# Editing a minibinder against an actinomycete DUF4440 protein

The starting design is a helical minibinder of 71 residues, modeled against a DUF4440 domain-containing protein from Actinomycetes. The structures and binding outcomes described here are all computed rather than measured.

Target sequence: MSDSDLQEIRDVVARIEHAQHGELVEEFVSLFRADAVWTTGHGKRLYGRDAIAEFTAGVLPGSTAEGTATYEVDRVLFLRPDVAAVTVRQQYRSRSGAETAAGAPMYVMTKEDGRWLLAANQNTIVVGSA

Starting design: SEREERREAARELLREAREAARDPDASPERLEALLRAMEEMAEELADFQYMILAVLYQRLARKLRRLRRRQ

Binder helix 3 lies against the target's strands and adjoining loops. Its D47 hydrogen-bonds to target N123 and the backbone of G41, while its F48, M51 and I52 gather around target Y92. Arginines on binder helix 1 reach the target's stretch from A57 to E66, as well as E99. Each design below is compared with the parent sequence, meaning the best one so far.

## E43->P

The modeled complex suggests that E43->P loosens binding relative to the parent sequence. Binder E43, in the loop before helix 3, forms a salt bridge with target K44. Proline removes that charge and restricts the backbone. Either effect could matter, but the variant cannot be placed reliably on the target, so the edit is set aside.

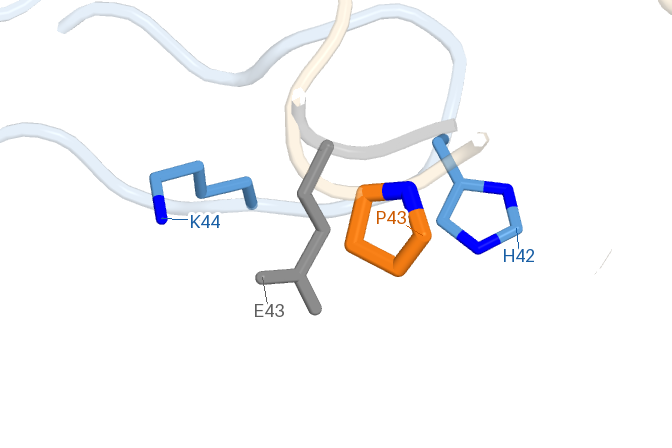
E43->P near target H42 and K44, with the old side chain in gray, the new one in orange and target residues in blue. Throughout, dashed lines are the polar contacts of just the one model drawn; a bond that most other predictions lack is treated as absent in the text.

## E43->P + D47->N + F48->V

Set against the parent sequence, this variant has far superior predicted binding. Binder P43 now rests on target H42, and binder E44 takes over the salt bridge to target K44. At the start of helix 3, the neutral N47 keeps the hydrogen bond to target N123 but gives up aspartate's other contacts. The smaller V48 still meets target S63, T68 and Y92, though no longer Q20 or A69.

Elsewhere, binder M51 gains contact with target A101 and I125, while binder R7 and R11 lose backbone hydrogen bonds to target P61 and G62. Less charge and bulk may let helix 3 settle more comfortably. Proline alone was unfavorable, so the gain seems to need one or both of the other edits, but their shares are unknown. All three are carried into the new parent sequence.

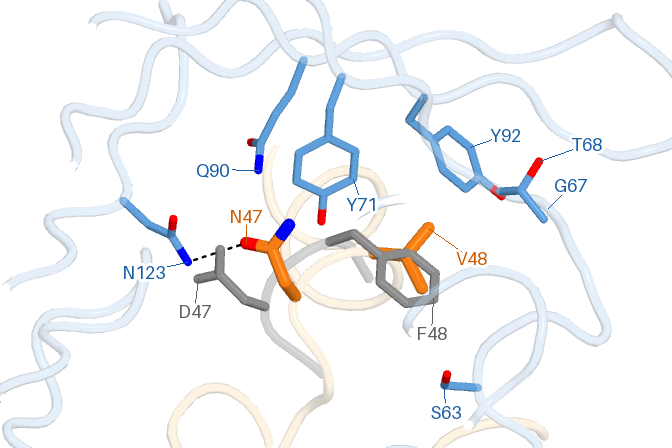
D47->N and F48->V among target S63, T68, Y71, Q90, Y92 and N123.

## V55->L

The V55->L variant is predicted to be a far worse binder than the parent sequence. On helix 3, binder V55 sits against target A101. Leucine keeps that contact and also reaches target T100 and A130. Touching more residues evidently need not mean a better fit: the longer side chain may hold the helix slightly away from the strand. Valine stays.

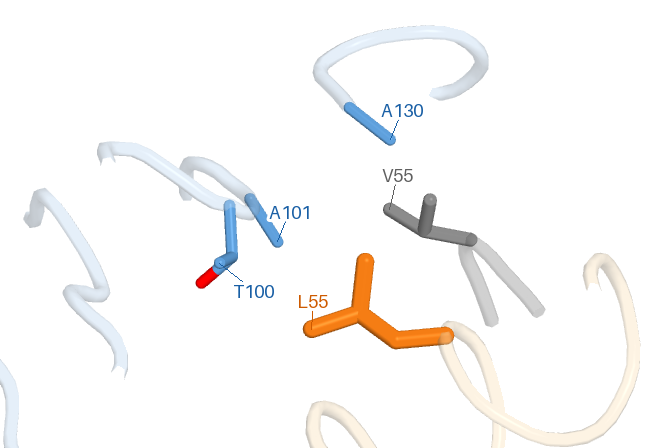
V55->L beside target T100, A101 and A130.

## L56->W

Given L56->W, the binder will likely bind the target less well. Binder L56, on helix 3, only grazes target E99, whereas tryptophan lies against it and adds a hydrogen bond. Meanwhile, binder R7 trades a backbone hydrogen bond with target A57 for one with P61, hinting at a shift in the binder's position. These contacts do not clearly explain the loss, and leucine is kept.

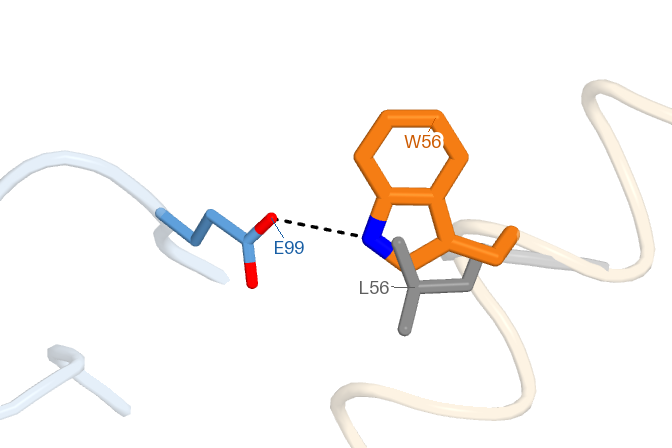
L56->W next to target E99.

## L45->I

The computed binding call for L45->I is a large loss. In the binder's loop, both side chains merely brush target F55 and V59. The differences lie elsewhere: binder N47 gains a hydrogen bond to the backbone of target G41, but binder R18, V48 and M51 lose packing against target E99, T68 and Y92, respectively. Isoleucine branches closer to the backbone, which may reshape the loop and displace the helices. L45 remains.

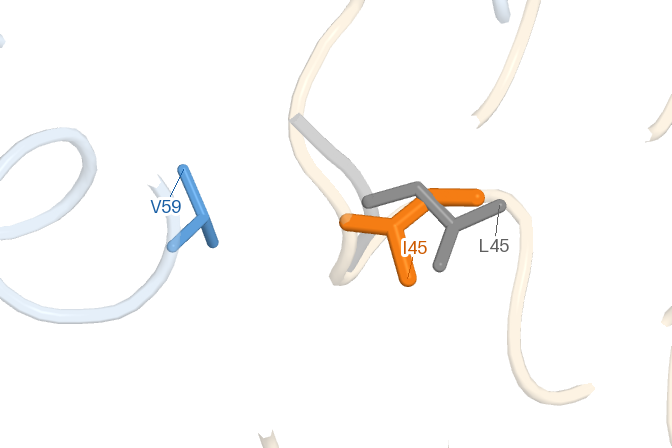
L45->I near target V59.

## N47->Y

Modeling suggests that N47->Y greatly loosens binding. Binder N47 offers a compact amide to target N123, and with tyrosine there, no dependable bound arrangement emerges. The aromatic ring is plausibly too large for this spot at the start of helix 3. The parent sequence keeps asparagine.

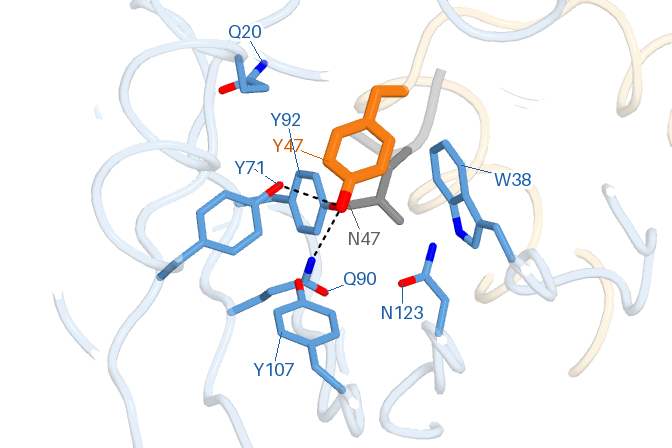
N47->Y among target Q20, W38, Y71, Q90, Y92, Y107 and N123.

## R11->E

Against the parent sequence, R11->E shows far inferior predicted binding. Binder R11, on helix 1, makes only glancing contact with target P61, G62 and A65, and the glutamate variant's placement is uncertain. Reversing the charge near the acidic target residue E66 may be costly, or it may upset charge pairs within the binder. Arginine is retained.

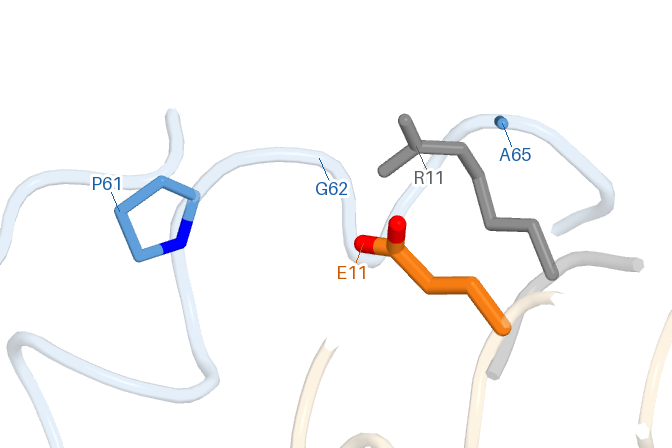
R11->E beside target P61, G62 and A65.

## L45->I + I52->L + L56->W

This variant is expected to be a far worse binder than the parent sequence. Binder I52, on helix 3, normally lies against target Y92 and E99, while L45 and L56 make only light contact. The model cannot settle on a complex once all three change. The edits at 45 and 56 were each unfavorable alone, so this result says little about leucine at 52. The combination is dropped.

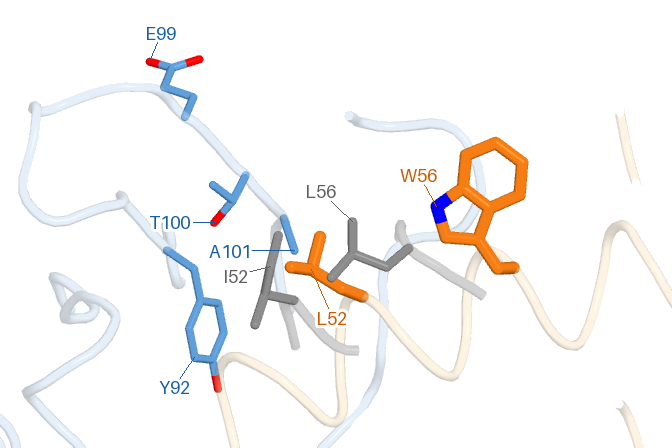
I52->L and L56->W near target Y92, E99, T100 and A101.

## L56->G

With L56->G, the binder will likely bind far worse. The slight contact of binder L56 with target E99 is small to lose, yet the glycine variant has no trustworthy docked position. Glycine tends to destabilize helices, so leucine may be supporting helix 3 itself. Since tryptophan also fared worse, a medium-sized side chain seems to suit this position, and L56 stays.

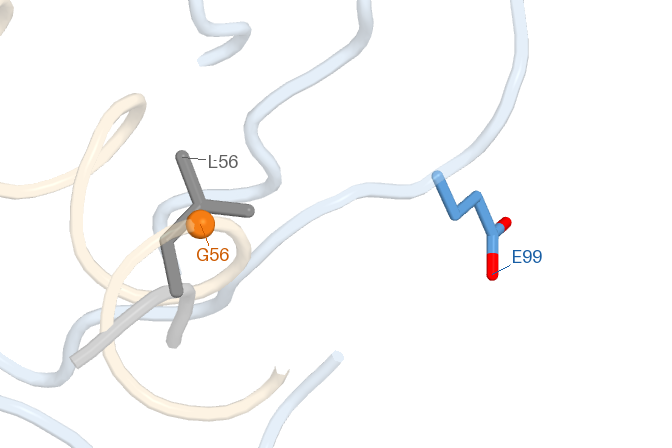
L56->G next to target E99.

## R11->I + A46->F + V48->A

The predicted call for these edits together is a large loss of binding. They remove the charge at binder position 11, enlarge the loop alanine that touches target V59, and trim the valine that meets target S63, T68 and Y92. The resulting complex is too uncertain to interpret. Crowding at 46 and a gap at 48 are both plausible, but no single edit can be blamed, and none is kept.

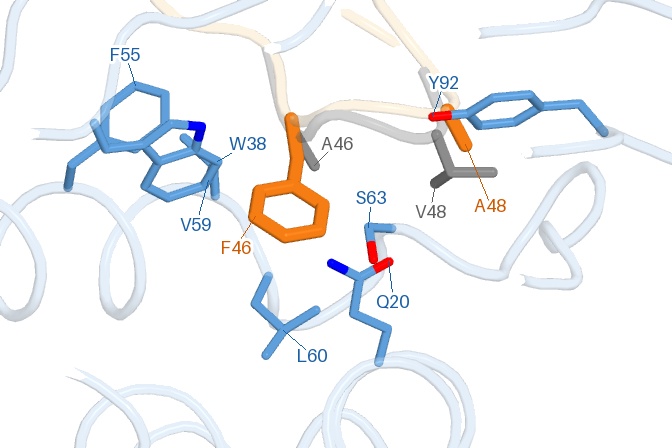
A46->F and V48->A among target Q20, W38, F55, V59, L60, S63 and Y92.

## N47->W

The model suggests that N47->W loosens binding sharply. Tryptophan replaces the binder amide that bonds to target N123, and no convincing bound structure results. Together with the tyrosine variant, this supports the inference that position 47 has little room for a large ring. N47 stays.

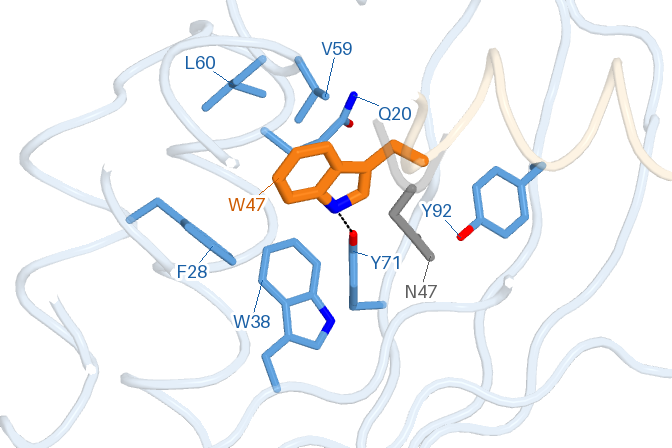
N47->W among target Q20, F28, W38, V59, L60, Y71 and Y92.

## R30->E + I52->L + L56->W

Compared with the parent sequence, this variant's computed binding is far inferior. Binder R30, on helix 2, has no lasting contact with the target, while binder I52 and L56 both face target E99. The variant's position on the target is unresolved. Tryptophan at 56 is already suspect, and the charge reversal could affect the binder's own fold, but the effects cannot be separated. The parent sequence stands.

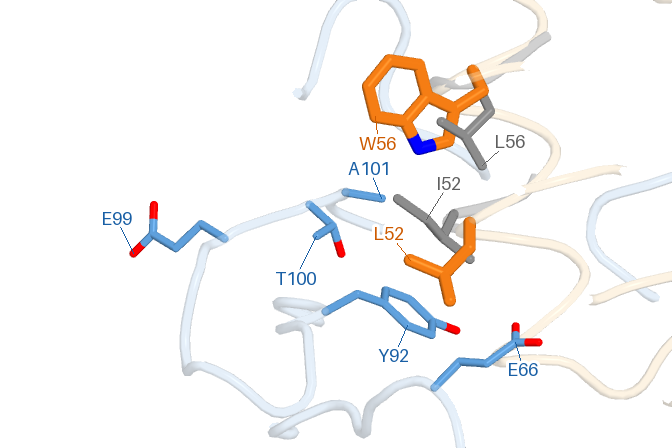
I52->L and L56->W near target E66, Y92, E99, T100 and A101.

## R15->L + Q49->R + R62->M

This design is predicted to be a much worse binder than the parent sequence. Leucine cannot make the salt bridge from binder R15, on helix 1, to target E66. On helix 3, a longer, charged residue replaces binder Q49 against target S63, while binder R62 has no regular target partner. With no reliable complex to inspect, the missing charge pair is only one possible cause. These edits are discarded.

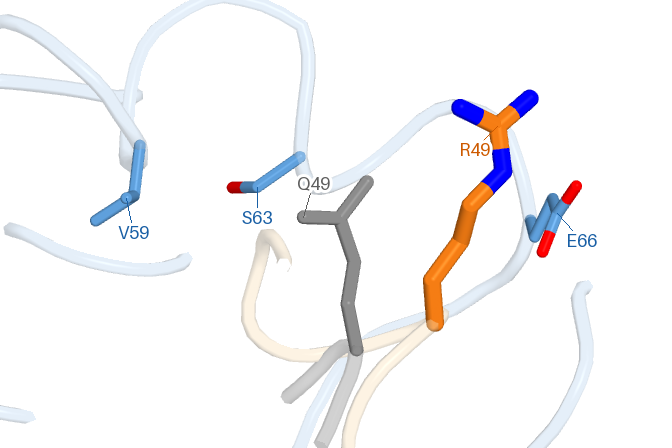
Q49->R near target V59, S63 and E66.

## E44->Y

If given E44->Y, the binder will likely bind far less well. Binder E44 supplies the loop's salt bridge to target K44, and the uncharged tyrosine offers only a faint contact with target V59 in exchange. This suggests that the lysine needs an acidic partner, an idea that also fits the result for E43->P alone. Glutamate is kept.

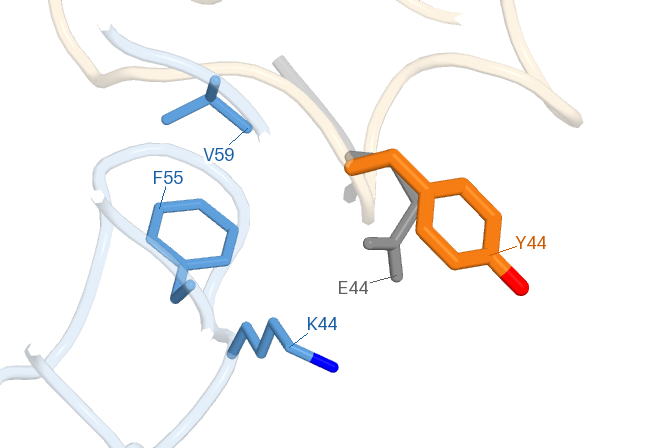
E44->Y near target K44, F55 and V59.

## R3->H + N47->S + I52->V

The modeled binding call for this combination is a large loss. All three edits shorten a contacting binder side chain: R3 on helix 1 lies against target A57 and G58, N47 bonds to target N123, and I52 meets target Y92 and E99. The replacements may fall short of their partners, although the variant cannot be positioned well enough to tell which matters. None is carried forward.

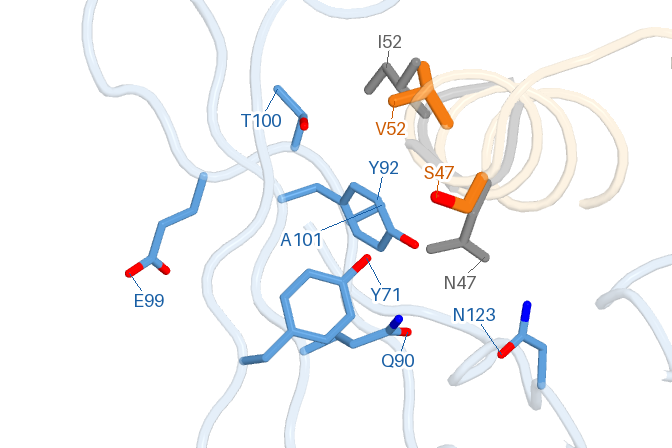
N47->S and I52->V among target Y71, Q90, Y92, E99, T100, A101 and N123.

## I52->L

The modeled complex suggests that I52->L tightens binding relative to the parent sequence. Binder L52 keeps isoleucine's contacts with target Y92 and E99 and adds E66. Further along helix 3, binder V55 moves from target A101 to E99, and binder R59 gains a salt bridge to target E99 and a hydrogen bond to the backbone of A98. Binder M51 loses contact with target Q90.

Leucine has the same size as isoleucine but branches further out, which may tilt the helix toward the target loop around E99. The earlier losses involving I52->L therefore probably arose from its companion edits or from the combinations. The edit is kept.

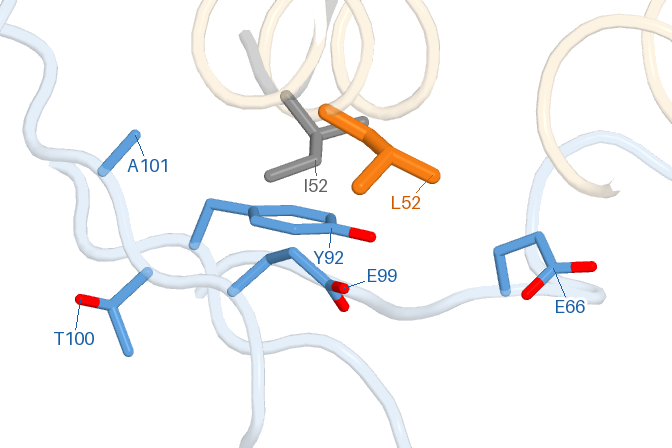
I52->L beside target E66, Y92, E99, T100 and A101.

## The final design

The best design overall carries E43->P + D47->N + F48->V + I52->L. It is predicted to bind far better than the starting design, and its interface is modeled with confidence.

Final sequence: SEREERREAARELLREAREAARDPDASPERLEALLRAMEEMAPELANVQYMLLAVLYQRLARKLRRLRRRQ

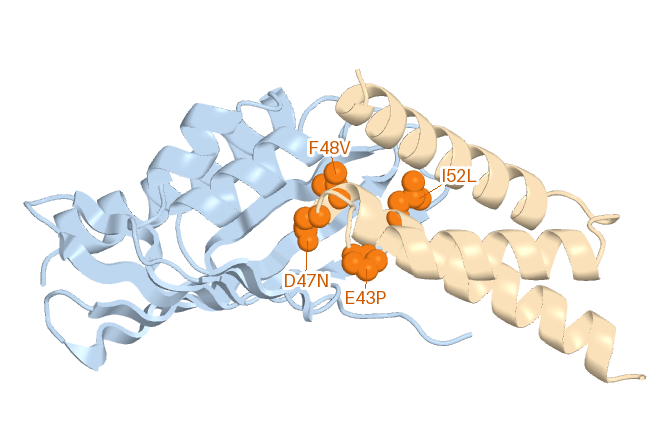
The whole final complex, with the target in pale blue, the binder in pale orange and the side chains that differ from the start as orange spheres.

## What this target wants from a binder

The predictions favor a helix that presents moderately sized nonpolar side chains around target Y92: binder V48, M51 and L52, with V55 and L56 toward target E99. Binder Y50 covers target G41, H42 and I125. Position 47 appears to need a compact polar side chain, such as asparagine, that can bond to target N123.

Around this core, the models favor complementary charges, with binder E44 facing target K44, binder R18 facing target E66 and E99, and binder R59 facing target E99. Binder R3 and R7 hold the target's stretch from A57 to P61. In the binder's loop, proline at 43 is supported only alongside the edits at 47 and 48.

The predictions argue against large rings at binder positions 44, 47 and 56, leucine at 55, glycine at 56, isoleucine at 45 and glutamate at 11. Even positions that scarcely touch the target can be sensitive, and extra contacts appear to help only when the rest of the binder stays well seated.